# Designing a minibinder against a putative endonuclease

The target is a putative endonuclease from Cyclobacteriaceae.

Target sequence: MKTFVYILYSEKLNRFYIGLTTLSVEERIENHLKKKYAKLNFTQKADDWKLYLSFEVLNYSQGRQLELFIKRMKSSKFIKSLKEDKVKYESILNKFKSF

Starting binder sequence: NEKEKQRRLRKQAYSEAKQGYKLIRKVEKGKATKDSVEDLKAYLAISKELRAEIKSKRVRRFLKRFARRLKKAIKLAKKQ

Predicted starting complex, target first:
């Protein structure tokens, strides 16, 4: 069962959204854009969310820990560096491999 | 298919709750860390997303209880 940590970006808000899914990332994005989660979800504030980056993880526990770590950083600069630096991307992914 | 999707979502819900309740209990014992509030908020967000997608009334009620416990734990963690 594939698990993904995904990061969306909205130019309108200049904001990132970090999520975790065991479904396809594309289906998850579509649900956000259709406002399926509208009452309860920050993503309803914009209609231009696009996939910025994703991680395919080994299992759900790894994905949850990676997602929490990225959220705690509270840093758009850090998120951008994950896309720009493959070594950093792999390092972060491997940090939680043993979970 | 829809049956398989629902099964995966339910498994996800129980996995989230298992991890989230460990954090809730830690906070209830007065052992919140500097990361606890943000971590609890993350569990709360995914619980709401799963509740919107899961058809099982039993699992939706479980997630509603989990969300209530998370909200209480967030308030408690902020005081620590």
């Amino acid at each position: 069962m594939k698990t993904f940590v995904y990061i969306l970006y909205s130019e309108k808000l200049n904001r990132f959204y970090i999520g975790l899914t065991t479904l396809s990332v594309e289906e998850r994005i579509e649900n956000h854009l259709k406002k399926k989660y509208a009452k309860l979800n920050f993503t309803q504030k914009a209609d231009d969310w696009k996939l910025y980056l994703s991680f395919e993880v080994l299992n759900y526990s790894q994905g949850r820990q990676l997602e929490l770590f990225i959220k705690r950083m509270k840093s758009s600069k850090f998120i951008k560096s994950l896309k720009e630096d493959k070594v950093k991307y792999e390092s972060i992914l491997n940090k939680f491999k043993s979970f | 298919n829809e049956k398989e999707k629902q099964r995966r979502l339910r498994k996800q819900a129980y996995s989230e709750a298992k991890q989230g309740y460990k954090l809730i209990r830690k906070v209830e014992k007065g052992k919140a860390t500097k990361d606890s509030v943000e971590d609890l908020k993350a569990y709360l967000a995914i619980s709401k997303e799963l509740r919107a997608e899961i058809k099982s009334k039993r699992v939706r009620r479980f997630l509603k209880r989990f969300a209530r416990r998370l909200k209480k734990a967030i308030k408690l963690a902020k005081k620590q």

All structures and binding effects here are computed, and confirming them would take experiments.

## Design 1

Does D35A+E38D in the binder raise, lower or preserve binding to the target?

Prediction: Lowers it. In the starting binder, Asp35 rests against target Arg72, and Glu38 forms a salt bridge with target Lys74. The variant has no reliable bound structure. A shorter acid may struggle to reach the lysine, but either substitution could be responsible. The starting binder remains the current lead.

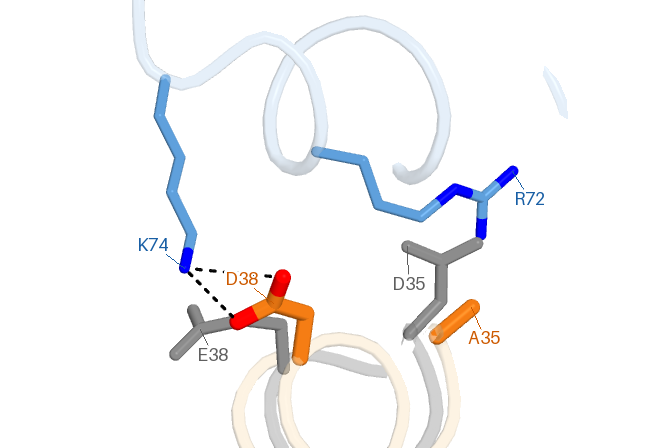
D35A+E38D beside target Arg72 and Lys74, with old side chains in gray, new ones in orange and target residues in blue. These views use one predicted model apiece and draw its polar contacts as dashes; the description keeps to bonds found in a majority of the models.

## Design 2

Does A45S+R51I leave binding unchanged?

Prediction: No, binding goes up sharply. Neither original residue keeps steady contact with the target. Ser45 now grazes target Tyr17 and Lys71, while Ile51 stays out of contact. Elsewhere, binder Gln12 gains a hydrogen bond to the backbone of target Leu20 and packing against Thr22. The benefit may therefore be indirect, through how the binder sits. This design becomes the current lead.

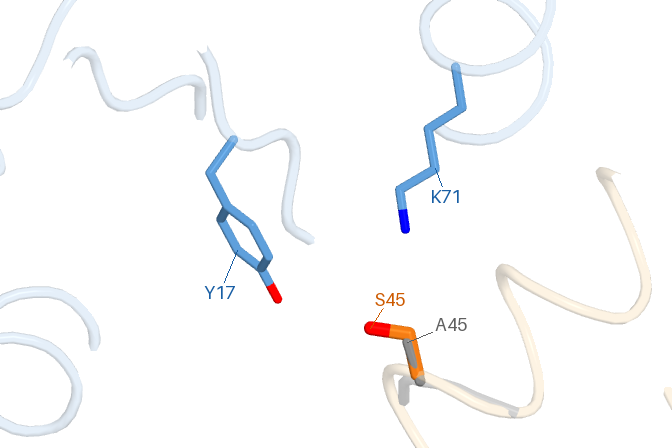
A45S beside target Tyr17 and Lys71.

## Design 3

Should Y43E+E49S go into the affinity-maturation round?

Prediction: No; it seems to undermine binding severely. Binder Tyr43 lies against target Arg64, while Glu49 hydrogen-bonds to target Tyr17 and Asn41 and pairs with Arg28. The variant cannot be placed with confidence. Serine may be too short for that polar network, and glutamate lacks tyrosine's broad packing face.

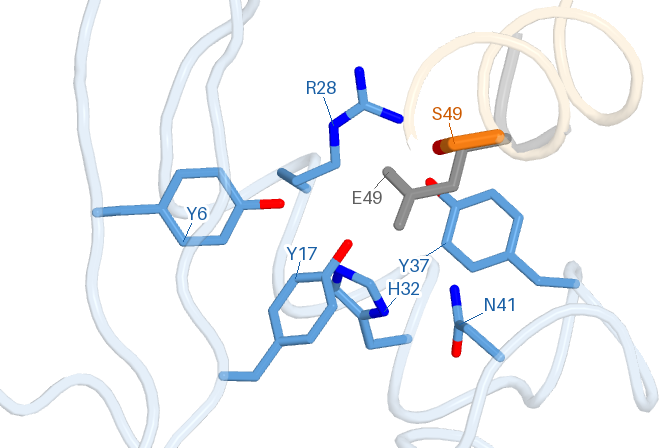
E49S, overlaid on the earlier pose, among target Tyr17, Arg28, Tyr37 and Asn41.

## Design 4

Should the Q19F+E53K variant bind worse than the current lead?

Prediction: Yes, far worse. Binder Gln19 touches target Arg64, and Glu53 forms a salt bridge with target Arg28 and hydrogen bonds with Asn31 and Tyr37. No convincing complex emerges for the variant. Lysine plausibly turns attraction to Arg28 into repulsion, though the bulky phenylalanine may contribute.

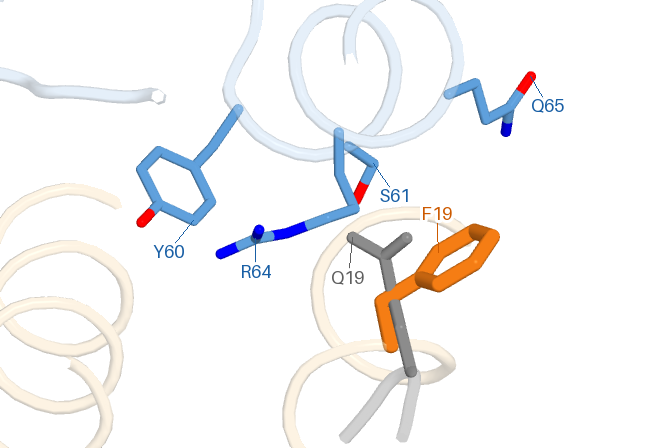
Q19F near target Tyr60, Ser61, Arg64 and Gln65.

## Design 5

Will E16M+D35Q raise, lower or preserve binding?

Prediction: Lowers it greatly. Binder Glu16 hydrogen-bonds to target Tyr60 and pairs with Arg64, while Asp35 meets target Arg72. The new contacts are uncertain, but methionine has no charge and makes poor hydrogen bonds, so losing Glu16 is a likely cause.

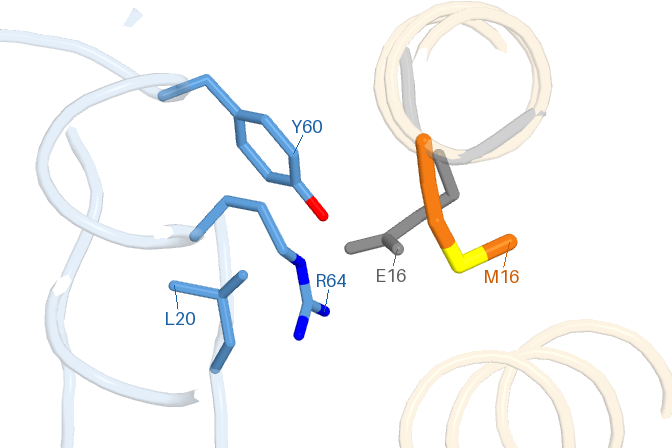
E16M, overlaid on the earlier pose, with target Leu20, Tyr60 and Arg64.

## Design 6

Is binding unchanged by L50R+E53K?

Prediction: No, it falls steeply. Binder Leu50 has no lasting target contact, whereas Glu53 pairs with target Arg28. The variant finds no dependable position. Lys53 again suggests charge repulsion, but it is not tested alone, and replacing a hydrophobic leucine with arginine could also disturb the binder's fold.

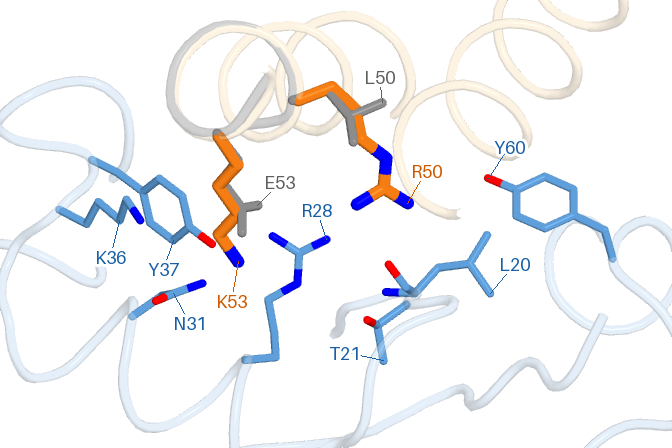
L50R+E53K, overlaid on the earlier pose, near target Leu20, Arg28, Asn31 and Tyr37.

## Design 7

Does D39E+I46L+E53D belong in the affinity-maturation round?

Prediction: No; it seems to weaken binding badly. Binder Asp39 pairs with target Arg72 and touches Leu68, Ile46 skims target Leu20 and Arg64, and Glu53 pairs with target Arg28. With no trustworthy structure for the variant, the cause is unresolved. Every charge is conserved, which suggests that side-chain length and shape matter too.

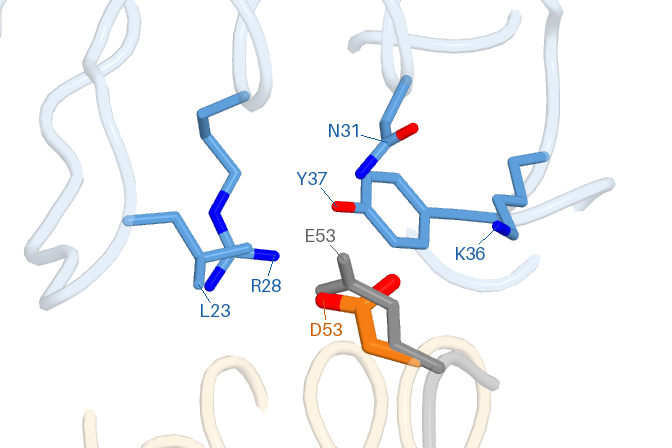
E53D, overlaid on the earlier pose, beside target Arg28, Asn31 and Tyr37.

## Design 8

Would we expect Q12M+D35L+Y43M to bind worse than the current lead?

Prediction: Yes, much worse. Binder Gln12 hydrogen-bonds to target Thr22, Tyr60 and the Leu20 backbone. Binder Asp35 and Tyr43 lean on target Arg72 and Arg64, respectively. How the variant sits is unclear. Methionine cannot reproduce the donor and acceptor roles of glutamine's amide, which probably explains part of the loss.

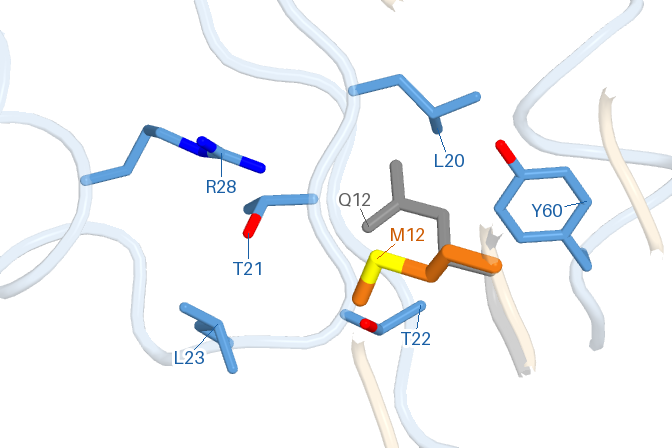
Q12M, overlaid on the earlier pose, with target Leu20, Thr22 and Tyr60.

## Design 9

Does K11Y+E16Y+E49R strengthen, weaken or preserve binding?

Prediction: Weakens it drastically. Binder Lys11 touches target Met1, while Glu16 and Glu49 form salt bridges with target Arg64 and Arg28. The variant yields no credible bound arrangement. Removing both acids and adding an arginine probably suits this positively charged surface poorly.

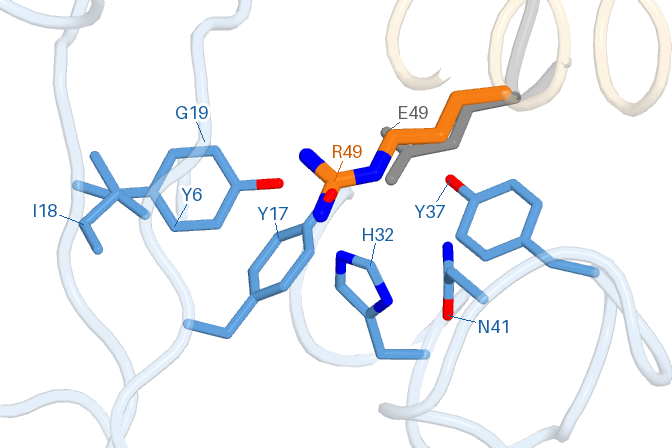
E49R, overlaid on the earlier pose, among target Tyr6, Tyr17, His32, Tyr37 and Asn41.

## Design 10

Does binding stay the same with E16N+K48R?

Prediction: No, it drops a long way. Binder Glu16 engages target Tyr60 and Arg64, and Lys48 rests on target Leu40. The new side chains cannot be located reliably. Asparagine is polar but shorter than glutamate and neutral, so the missing salt bridge may matter, although Arg48 cannot be cleared of blame.

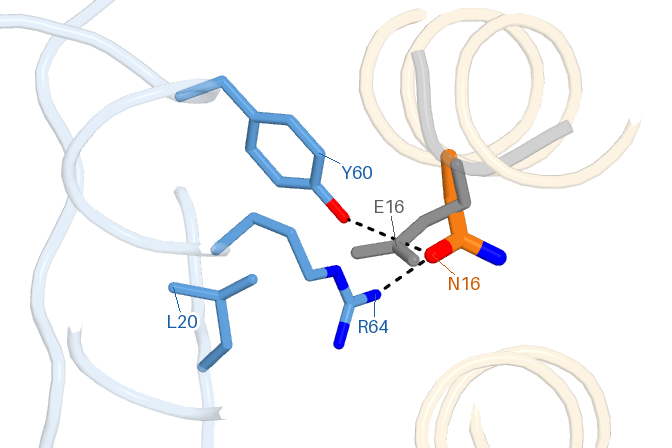
E16N beside target Leu20, Tyr60 and Arg64.

## Design 11

Should K5R+D35Y be taken into affinity maturation?

Prediction: No; it seems to reduce binding. Like the lysine before it, binder Arg5 touches target Leu23 and pairs with Glu27, but it also comes close to target Lys36. Tyr35 retains the contact with target Arg72, and binder Arg8 gains one with target Met1. Repulsion from Lys36 is a possible explanation.

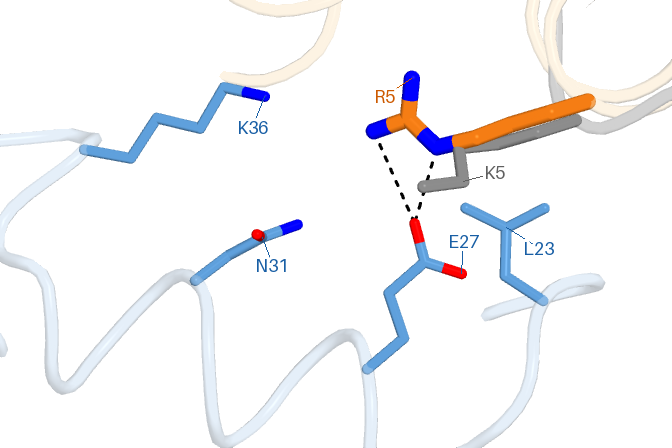
K5R near target Leu23, Glu27, Asn31 and Lys36.

## Design 12

Should K5N+D35Y+I46T bind worse than the current lead?

Prediction: No, it should bind better. Binder Asn5 keeps its contact with target Leu23 and replaces the Glu27 salt bridge with a hydrogen bond. Tyr35, like the aspartate, lies against target Arg72. Thr46 hydrogen-bonds to target Arg64, which isoleucine only brushed, so a small polar residue may suit this spot.

Binder Gln12 also gains a bond to the target's Thr22 backbone, while Lys11 leaves target Met1 and Glu49 loses its bond to target Asn41. No substitution earns the credit alone, and all three pass into the current lead.

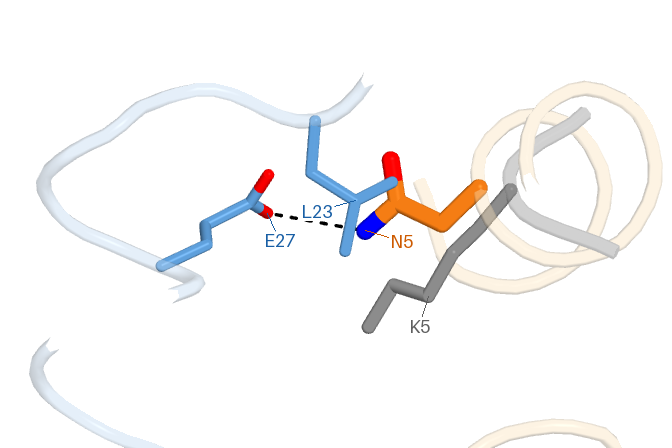
K5N beside target Leu23 and Glu27.

## Design 13

Is binding raised, lowered or preserved by E16T+T46D+E53Q?

Prediction: Lowered, by a wide margin. Binder Thr16 hydrogen-bonds to target Tyr60 and Arg64, and Gln53 to target Arg28, but the glutamates' salt bridges are gone. Asp46 turns threonine's hydrogen bond with target Arg64 into a salt bridge, yet sits near the target's acidic Glu67. The new charge pair apparently cannot offset those losses and the likely repulsion.

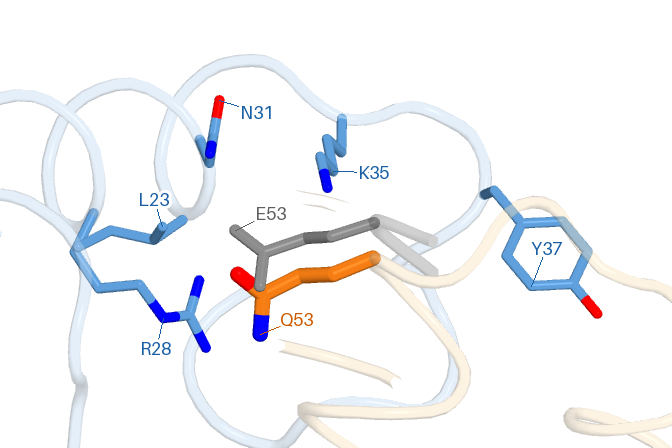
E53Q with target Arg28, Asn31, Lys35 and Tyr37.

## Design 14

Does E38S+E49D leave binding where it is?

Prediction: No, binding goes up. Binder Ser38 gives up the salt bridge to target Lys74. Asp49 keeps the hydrogen bond to target Tyr17 and adds one to Asn41, but loses glutamate's contacts with Tyr6, Arg28 and His32. Binder Lys11 and Tyr43 gain packing against target Met1 and Leu68, respectively. A better overall fit may outweigh the lost salt bridges, though the contacts do not fully explain the gain. Both substitutions join the current lead.

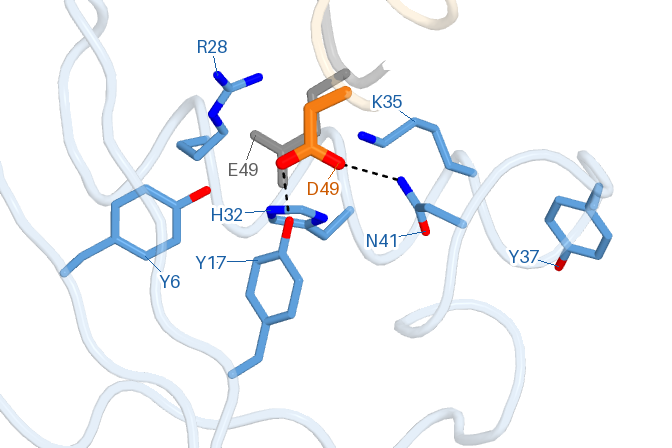
E49D among target Tyr6, Tyr17, Arg28, His32 and Asn41.

## Design 15

Is N5S+D49Y worth including in affinity maturation?

Prediction: No; it seems to undermine binding. Binder Ser5 only grazes target Leu23 and Glu27, losing asparagine's hydrogen bond. Tyr49 leans on target Arg28 instead of bonding to Tyr17 and Asn41, and binder Ala52 parts from target Lys35. The new packing appears to be a poor exchange for those polar contacts.

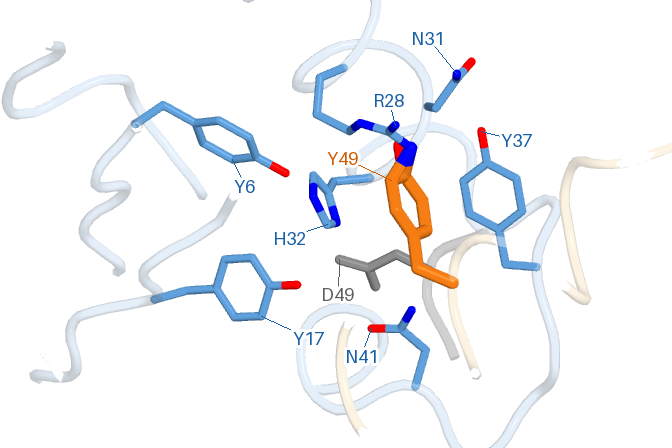
D49Y near target Tyr17, Arg28, Tyr37 and Asn41.

## Design 16

Is L9N+T46L likely to bind worse than the current lead?

Prediction: Yes, far worse. Binder Leu9 makes a hydrophobic contact with target Leu23, and Thr46 hydrogen-bonds to target Arg64. No well-defined complex is found for the variant. It puts a polar group at a greasy contact and a greasy group at a polar one, and either mismatch could be costly.

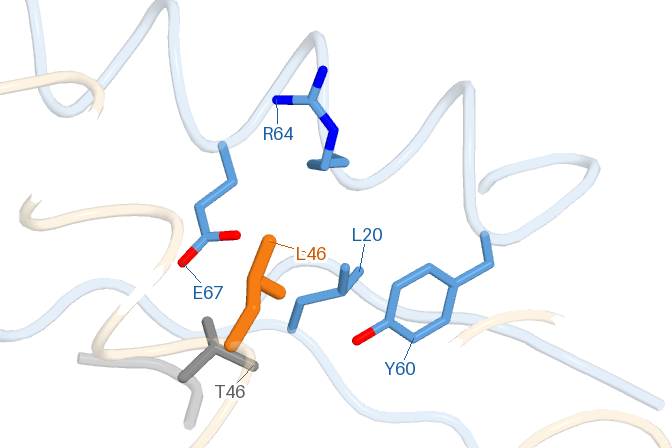
T46L beside target Leu20, Tyr60, Arg64 and Glu67.

## Design 17

Does D49P+I51R raise, lower or preserve binding?

Prediction: Lowers it sharply. Binder Pro49 touches target Tyr37 but loses aspartate's bonds to Tyr17 and Asn41. Arg51 merely brushes target Leu40, where isoleucine had no steady contact. Binder Asn5, Arg8 and Gln12 also lose hydrogen bonds, despite some gains elsewhere. Proline may distort the second helix, and Arg51 undoes part of Design 2.

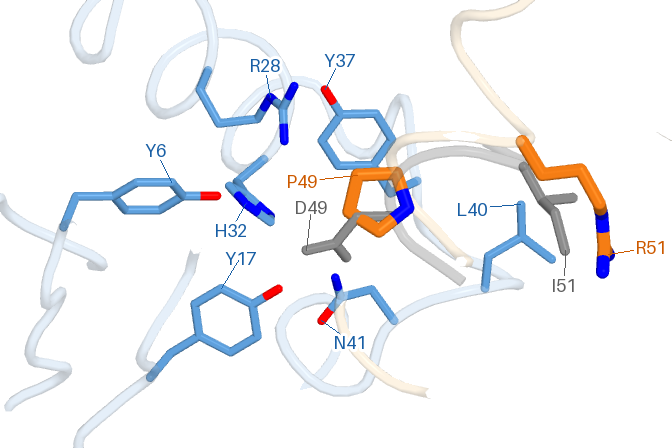
D49P+I51R with target Tyr17, Tyr37, Leu40 and Asn41.

## Design 18

Does S45I+E53D leave binding unchanged?

Prediction: Yes, essentially unchanged. Binder Ile45 settles against target Tyr17, which serine only skimmed. Asp53 keeps the salt bridge to target Arg28 and the contact with Asn31, but both it and binder Ala52 lose touch with target Lys35. Gains and losses may cancel, and neither substitution is carried forward.

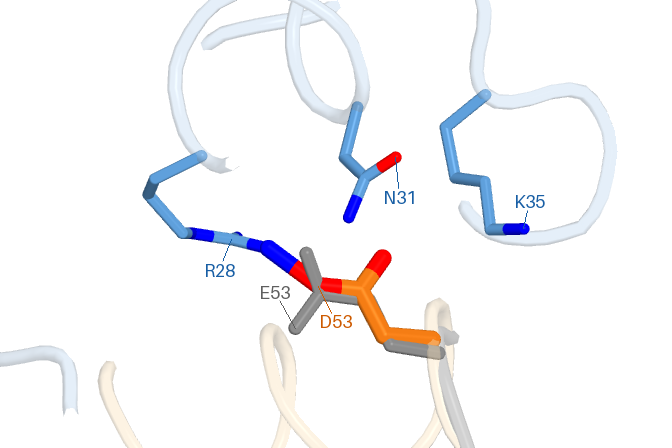
E53D beside target Arg28, Asn31 and Lys35.

## Design 19

Should Y35F+A42M go into the affinity-maturation round?

Prediction: No; it seems to damage binding heavily. Binder Phe35 rests on target Arg72 as tyrosine did. Ala42 touched target Lys71, whereas Met42 reaches Arg64 and Leu68. Binder Tyr43 loses its Leu68 contact, Thr46 its bond to Arg64, and Gln12 its bond to target Leu20. Despite new contacts elsewhere, methionine may be crowding out its neighbors, though its effect is not isolated.

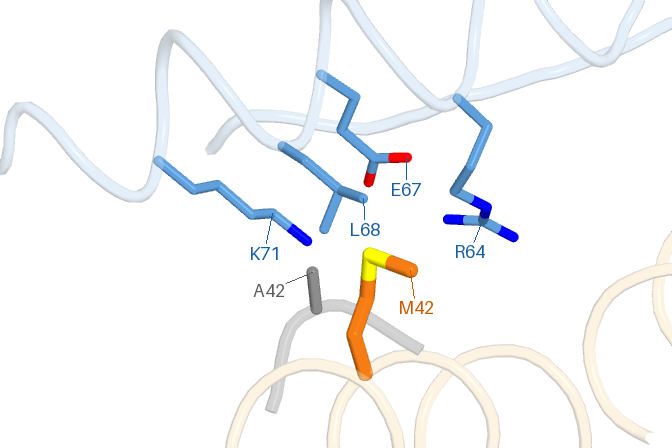
A42M among target Arg64, Glu67, Leu68 and Lys71.

## What this target wants from a binder

The best design overall is Design 14, which carries K5N+D35Y+E38S+A45S+I46T+E49D+R51I and is predicted to bind far better than the start, with a confidently modelled interface.

Final sequence: NEKENQRRLRKQAYSEAKQGYKLIRKVEKGKATKYSVSDLKAYLSTSKDLIAEIKSKRVRRFLKRFARRLKKAIKLAKKQ

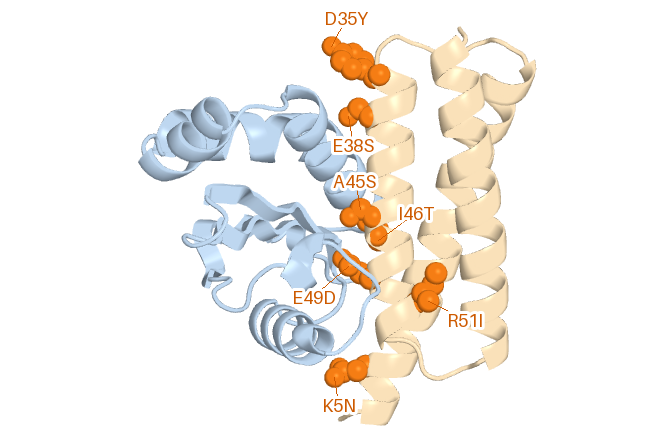
The whole final complex, with the target in pale blue, the binder in pale orange and side chains that differ from the start as orange spheres.

On the binder's first helix, the predictions favor an amide at Gln12 for target Leu20, Thr22 and Tyr60, and an acid at Glu16 for target Tyr60 and Arg64. Binder Asn5 and the hydrophobic Leu9 cover target Leu23, with Asn5 also bonding to target Glu27.

On the second helix, they favor acids at position 39 for target Arg72, at 49 for target Tyr17 and Asn41, and at 53 for target Arg28. Binder Tyr35 and Tyr43 offer aromatic faces to the target's arginines, Ala42 stays small, and Thr46 supplies a neutral hydroxyl to target Arg64. Binder Ser45 and Ile51 are favored as a pair despite little direct contact. Not every salt bridge is needed, as the lead's Ser38 and Asp49 show.

Because the substitutions come in groups, each single-position lesson is an inference. Within that limit, the predictions argue against removing the acids at binder positions 16, 49 and 53, placing positive charge near target Arg28, giving up the Gln12 amide, adding bulk at 42, using leucine at 46, or putting proline into the second helix.